User: What is the target, and where does the binder sit?

Advisor: It is an SRPBCC domain-containing protein from Actinomycetes. The site is a largely hydrophobic patch of helix, strand and loop, bordered by arginines.

User: Here is the target: MRIIDTSVVVAAPVDVVWRTLLDFGAYPLWNPFIVSISGAAVVGARLTVRIRPPGGRAMTFTPTVRAVEPGRRLSWRGAAPVPGLFAGVHEFVLDADGDRTVVGHRERFTGLLVPLLRGTLDRTARGFVECNEALRARAGTRPAGPAAGV

And the starting minibinder, 93 residues long: EDGFELTKKRIKKVIKYVGKGGSKEQRELRKKLLEGLKNVKTPKDLKKWFKKYKKLAMKFVKKNYPGFADFMADNFDDVEEMIEELEEEEEEE

Predicted structure:
Amino acid sequence: MRIIDTSVVVAAPVDVVWRTLLDFGAYPLWNPFIVSISGAAVVGARLTVRIRPPGGRAMTFTPTVRAVEPGRRLSWRGAAPVPGLFAGVHEFVLDADGDRTVVGHRERFTGLLVPLLRGTLDRTARGFVECNEALRARAGTRPAGPAAGV
Amino acid sequence: EDGFELTKKRIKKVIKYVGKGGSKEQRELRKKLLEGLKNVKTPKDLKKWFKKYKKLAMKFVKKNYPGFADFMADNFDDVEEMIEELEEEEEEE
């Protein structure tokens, strides 16, 4: 088992951060790690998620949504086609801090391949940090150019 | 040391797990991989074994689990890097 556990403080209220995370169609405009994501944000629905870890291959996964708790938690689970070989539970957890939001961004990896994936998971961890910084920039309260962005 | 034996043990465990209850092709691949692994005693042996069989294993993944192929390619690159690190450590000692 391996856990990637990162966080970022976003200068925006929790409702703004939540809407940014759920606006799947906009991800290609701002997210360098989750370069695209599509599907319904509904528990049990399958998503199509394309991830590009720094220095790694772009990969497409079809995880299943595990949690959609408005303003609080978004989670999905992906797994290899062979049960027990590899699975990951990807999660965003939001905690309001006044006009700011503390975003926990984590993934728990399980399965027989985990000890053999050090390089891939290290690159993925760097990808989480890039995602967090991009989320901070996208959702932050900086007033520049909302009409120019989507 | 513990690094080489642990790495070999982890690779063997994956091969045994994936090959159980699968297609005839999958069971035959498992058998070939495990038979070759019996002769692996050093990091150099492990590198030679891995180089010999990775193409066959990747061809099987692309044929049977094409959506998983890019992930497994990264996994194979990671395993090669681990083996090279073990080989370098042994040669320096």
């Amino acid at each position: 088992m391996r856990i990637i556990d990162t966080s970022v403080v976003v200068a925006a209220p929790v409702d703004v951060v939540w809407r940014t995370l759920l606006d799947f169609g906009a991800y290609p405009l701002w997210n360098p790690f989750i370069v695209s994501i599509s599907g319904a944000a509904v528990v049990g629905a399958r998503l199509t998620v394309r991830i590009r870890p720094p220095g790694g291959r772009a990969m497409t996964f079809t995880p299943t949504v595990r949690a959609v708790e408005p303003g609080r938690r978004l989670s999905w689970r992906g797994a290899a086609p062979v049960p027990g070989l590899f699975a990951g539970v990807h999660e965003f957890v939001l905690d309001a801090d006044g006009d700011r939001t503390v975003v926990g961004h984590r993934e728990r990896f399980t399965g027989l391949l985990v000890p053999l994936l050090r390089g891939t998971l290290d690159r993925t961890a760097r990808g989480f940090v890039e995602c967090n910084e991009a989320l901070r920039a996208r959702a932050g309260t900086r007033p520049a150019g909302p009409a120019a962005g989507v | 040391e513990d690094g080489f034996e642990l790495t070999k043990k982890r690779i063997k465990k994956v091969i045994k797990y994936v090959g159980k209850g699968g297609s005839k092709e999958q069971r035959e691949l498992r058998k070939k991989l495990l038979e070759g692994l019996k002769n692996v005693k050093t990091p150099k042996d492990l590198k030679k074994w891995f180089k010999k069989y990775k193409k066959l294993a990747m061809k099987f993944v692309k044929k049977n689990y094409p959506g998983f192929a890019d992930f497994m390619a990264d996994n194979f690159d990671d395993v090669e890097e681990m083996i090279e690190e073990l080989e370098e450590e042994e040669e320096e000692e």

How do we judge mutations to the binder?

Advisor: Each mutant is compared with the reference, the best design so far. Both the complexes and the binding outcomes are computed predictions, not measurements.

User: Take V to R at position 18 with F to S at position 68. V18 in helix 1 touches target L85, and loop residue F68 covers target A80, P81 and L85. Is this mutant worth synthesizing for tighter binding?

Advisor: No, it is predicted to bind far worse, and it has no reliable bound pose. Putting a charge beside a leucine and removing an aromatic ring could each spoil this hydrophobic contact, so neither can be singled out.

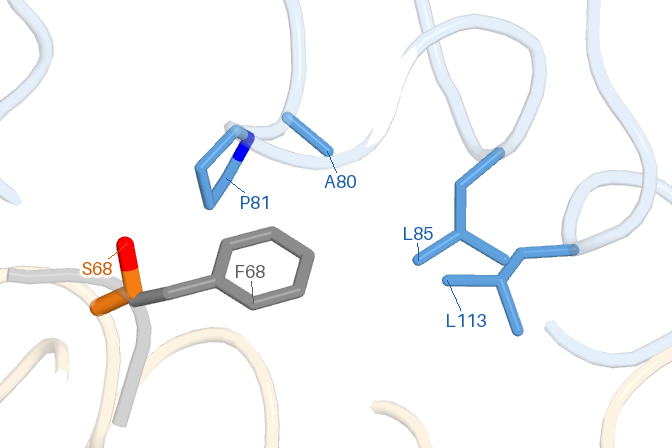
F to S at position 68, overlaid on the earlier design's pose near target A80, P81, L85 and L113, with the old side chain gray, the new orange and the target blue. Here and below, any dashes link polar atoms that lie close in one sampled model; the text counts only contacts that most of the models share.

User: V79 in helix 4 rests against target L116. Real talk, is V to I at position 79 bad news?

Advisor: Yes, predicted binding suffers. I79 only grazes L116, and binder N75 loses its hydrogen bond to the L116 backbone. The extra bulk may fit poorly here.

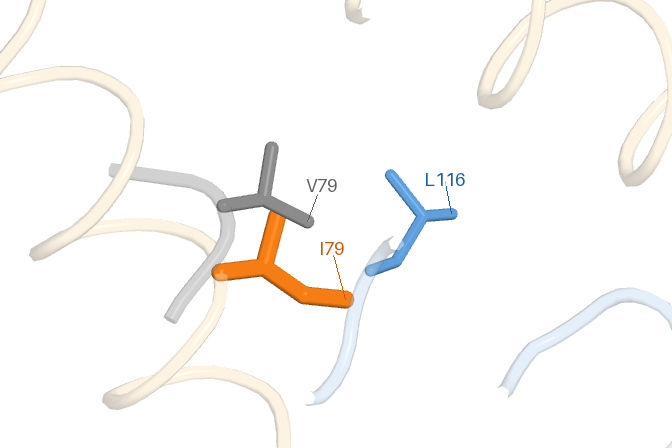
V to I at position 79, beside target L116.

User: D77 forms a salt bridge with target R57. Any penalty from D to E at position 77?

Advisor: None predicted, and no bonus either. E77 keeps the bridge, probably because the flexible arginine can meet either length of acid.

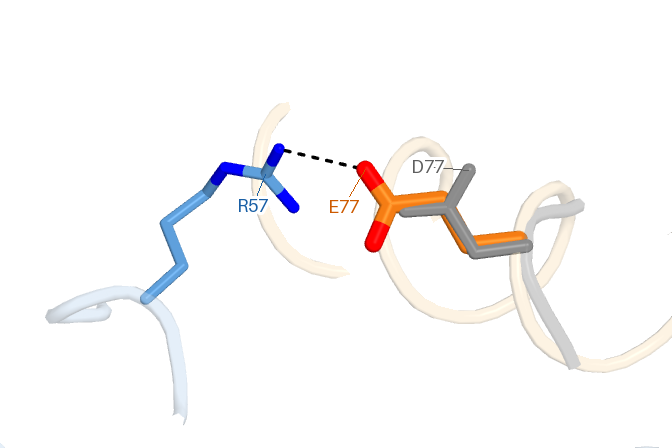
D to E at position 77, beside target R57.

User: D78 touches target L117, G119 and T120, hydrogen-bonds to the G119 and T120 backbone and the T120 side chain, and pairs with target R123. True or false: D to E at position 78 weakens binding.

Advisor: True, it is predicted to bind less tightly. E78 keeps the backbone bonds and the salt bridge but loses L117 and the T120 side chain. Binder N75 loses its hydrogen bond, while binder E85 loses its bridge to target R118, which now lies near binder R10's like charge. Aspartate's shorter reach seems to suit this spot.

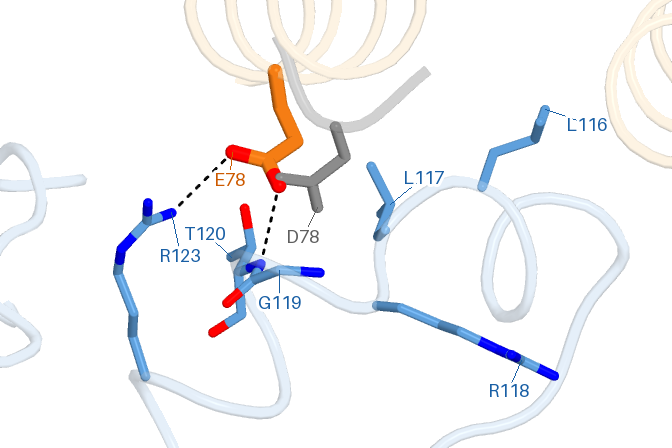
D to E at position 78, with target L116 through T120 and R123.

User: Consider K to R at position 13 with N to V at position 75. K13 touches target L112; N75 touches target L117 and bonds to the L116 backbone. Is this a gain of affinity?

Advisor: Yes, predicted affinity improves, and this mutant becomes the reference. R13 still touches L112, while V75 gives up the hydrogen bond and nestles against target L113 and L117. A nonpolar side chain plausibly suits those leucines, though the two mutations share the credit.

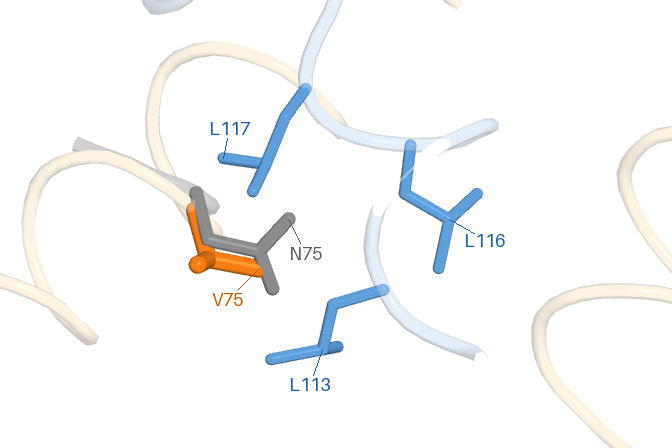
N to V at position 75, with target L113, L116 and L117.

User: I11 touches target L116. Y17 lies against target V82, P83, G84 and L112 and bonds to the P83 backbone. Can you tell me whether I to F at position 11 with Y to L at position 17 damages the interface?

Advisor: Yes, predicted binding suffers. F11 still meets L116, but binder V79 no longer does. L17 gains target L85 and loses P83, hydrogen bond included. Either crowding by the new ring or the missing bond could be responsible.

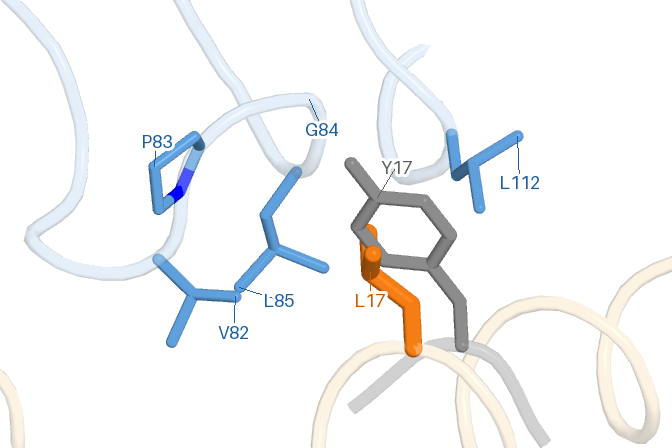
Y to L at position 17, with target V82 through L85 and L112.

User: F68 covers target A80, P81 and L85. Is F to W at position 68 worth making for tighter binding?

Advisor: Probably not; predicted binding looks unchanged. W68 keeps A80 and P81 and trades L85 for target F61, A79 and F86. There appears to be room for a larger ring, but no reward.

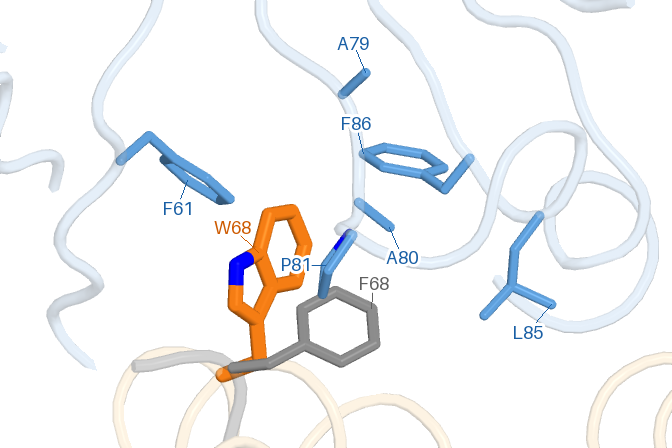
F to W at position 68, with target F61, A79, A80, P81, L85 and F86.

User: Loop residue Y65 touches target P81, and A73 brushes target R57. Is Y to H at position 65 with A to L at position 73 bad news?

Advisor: No, the prediction is neutral. H65 still offers P81 a ring, and L73 leans more fully on R57. These contacts may be too peripheral to matter much.

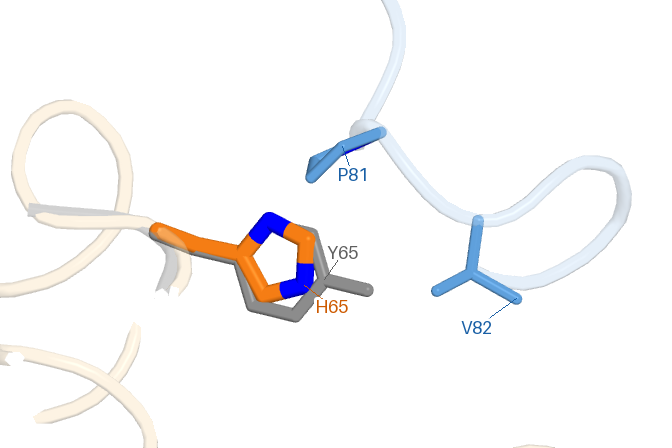
Y to H at position 65, near target P81 and V82.

User: D70 only skims target R57, A58 and M59. Any penalty from D to E at position 70?

Advisor: No penalty is predicted, nor any bonus. E70 forms a salt bridge with target R50, touches M59 and bonds to the target's T60 backbone. The cost of shedding water and pinning down a longer side chain may cancel these gains.

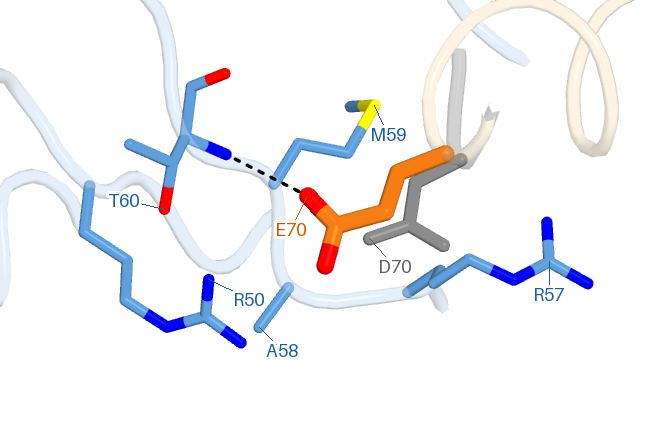
D to E at position 70, with target R50 and R57 through T60.

User: Q26 in helix 2 has no lasting target contact, and V79 touches target L116. True or false: Q to R at position 26 with V to T at position 79 binds less tightly than the reference.

Advisor: False; predicted binding is roughly equal. R26 just reaches target V82, T79 grazes L116, and binder R10 loses L116. Threonine is about valine's size, which may be why it is tolerated where isoleucine fares worse.

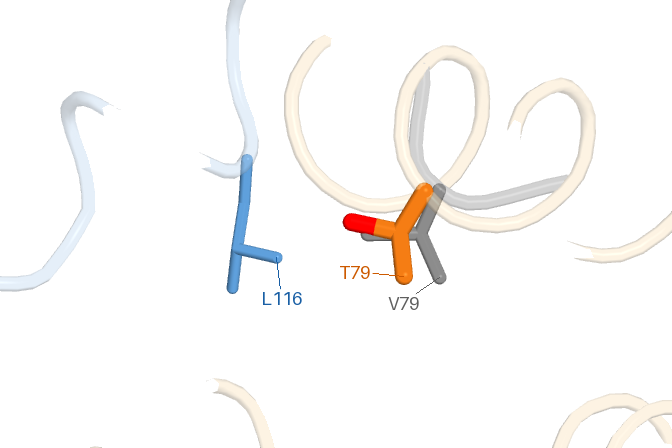
V to T at position 79, beside target L116.

User: V14 touches target L112 and L113, and D74 lies against target R57 in a salt bridge. Does V to Y at position 14 with D to N at position 74 raise affinity?

Advisor: No, predicted affinity is unchanged. Y14 keeps L113 and swaps L112 for target L85, while binder I11 loses L116. N74 hydrogen-bonds to R57's backbone and side chain and touches target M59. Binder D70 also gains M59, and binder M72 gains L113. Gains and losses may balance.

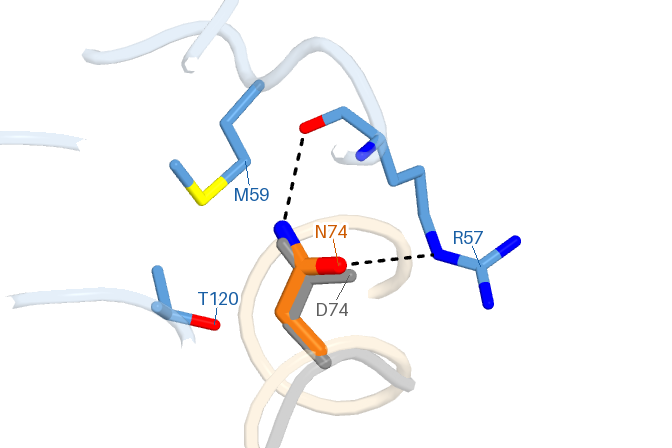
D to N at position 74, with target R57, M59 and T120.

User: R10 lies against target P115 and L116, and A73 brushes target R57. Would R to E at position 10 with A to K at position 73 damage the interface?

Advisor: Yes, predicted binding suffers greatly. E10 keeps both partners and K73 makes no lasting contact, so the contacts don't explain it. Repulsion between K73 and R57 is one possibility, but neither mutation is isolated.

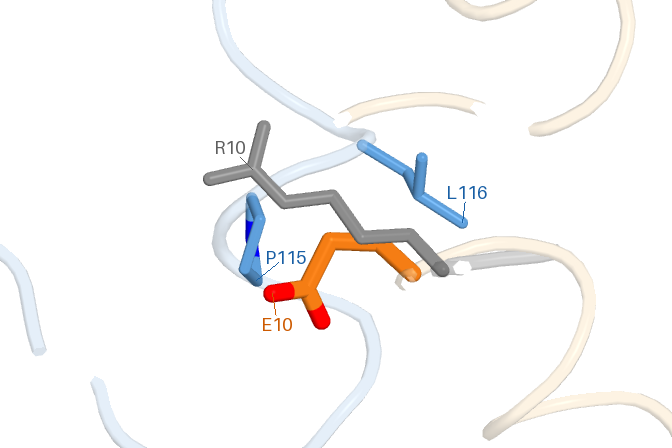
R to E at position 10, with target P115 and L116.

User: D70 skims target R57, A58 and M59, while F71 sits among target M59, F86, L113 and L117. Is D to K at position 70 with F to N at position 71 worth synthesizing?

Advisor: No, it is predicted to bind far worse. K70 finds no stable partner, and N71 offers only a hydrogen bond to the target's T60 backbone. Binder D74 stops lying against R57 and binder V79 leaves target L116, though binder E81 gains a bridge to target R123. Emptying the hydrophobic pocket is the likeliest cause, but a lysine near the target's arginines may contribute.

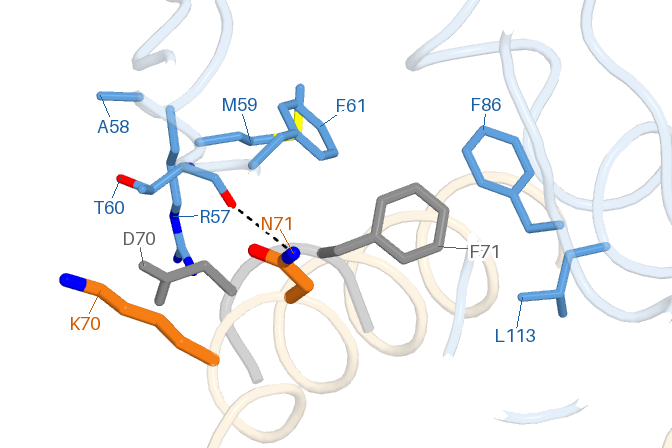
F to N at position 71 and D to K at position 70, with target R57 through F61, F86 and L113.

User: D74 touches target R57 and pairs with its charge. Is D to N at position 74 alone bad news?

Advisor: No, good news: predicted binding rises, and this becomes the reference. N74 gives up the salt bridge, bonds to the R57 backbone and touches both R57 and target M59; binder D70 gains M59 too. An amide can donate a hydrogen bond and is probably easier to bury beside methionine than an acid. This suggests that tyrosine at position 14 offsets the benefit in the earlier pair.

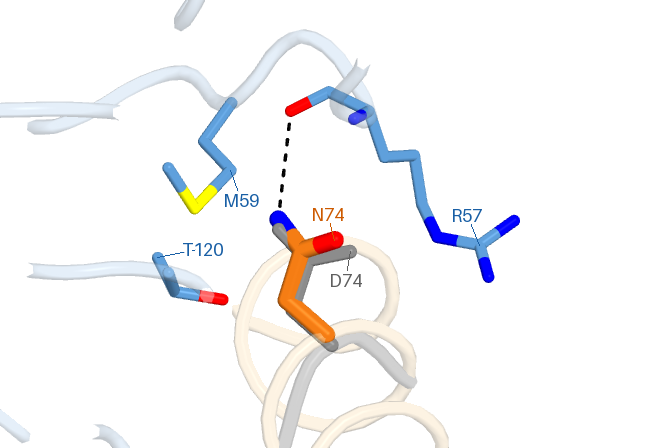
D to N at position 74, near target R57, M59 and T120.

User: F68 now touches target A80 and P81, and V79 touches target L116. Any penalty from F to W at position 68 with V to T at position 79?

Advisor: None expected, and no bonus. W68 adds target F61 and A79, T79 bonds to the L116 backbone, and binder N74 gains a bond to target R57's side chain. Both mutations again look like equivalent alternatives.

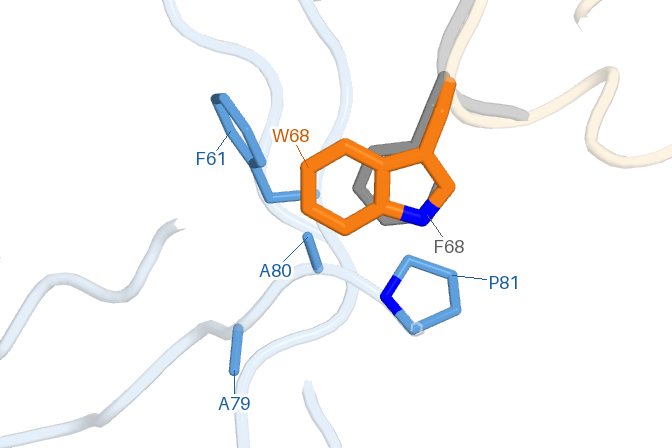
F to W at position 68, with target F61, A79, A80 and P81.

User: Y17 touches target V82, P83, G84 and L112 and bonds to the P83 backbone; M82 touches target L116. True or false: Y to L at position 17 with M to E at position 82 weakens binding.

Advisor: False; predicted binding is about equal. L17 again trades P83 for target L85, and E82 grazes target P115 and L116. Binder A73 and N74 gain hydrogen bonds to target R57, though N74 no longer lies against it. The tyrosine's bond seems dispensable, which points to phenylalanine at position 11 in the earlier loss, although the references differ.

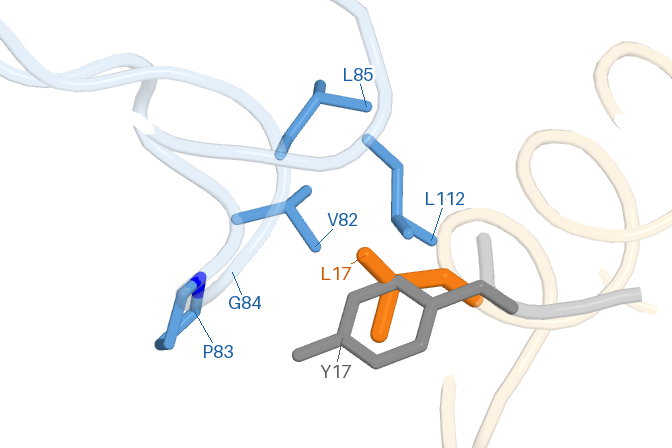
Y to L at position 17, near target V82 through L85 and L112.

User: Which design is best overall?

Advisor: The one carrying K to R at position 13, D to N at position 74 and N to V at position 75. It has a confidently modelled interface and is predicted to bind far better than the start: EDGFELTKKRIKRVIKYVGKGGSKEQRELRKKLLEGLKNVKTPKDLKKWFKKYKKLAMKFVKKNYPGFADFMANVFDDVEEMIEELEEEEEEE

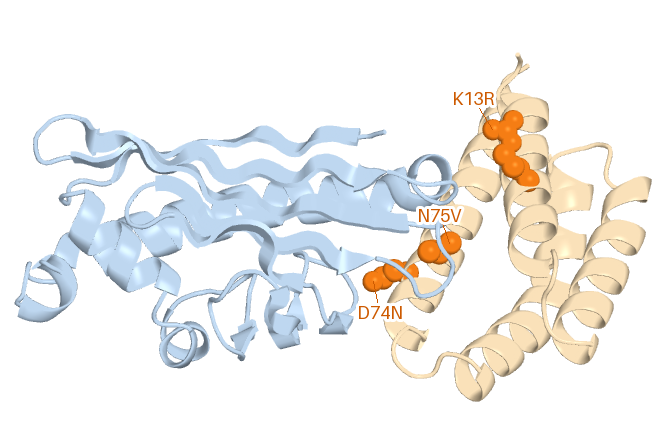
The final complex, with the target pale blue, the binder pale orange and side chains that differ from the start as orange spheres.

User: So what does this target want from a binder?

Advisor: The predictions favor a hydrophobic center on helix 4, with F71 and V75 against target L113 and L117 and a valine-sized residue at position 79 beside target L116. Binder I11, V14 and V18 meet the target's leucines from helix 1, and either phenylalanine or tryptophan at position 68 covers target P81.

Around that center, they favor a short acid at position 78 for target G119, T120 and R123, and a neutral amide at position 74 for target R57 and M59. Either acid serves at binder positions 70 and 77.

They disfavor lengthening binder residues 78 or 79, and putting polar residues in place of the hydrophobic anchors. Reversing the charge at position 10 and placing lysines near target R57 are also suspect, though these warnings, like the one about the anchors, rest on paired mutations. Extra contacts alone often leave predicted binding unchanged.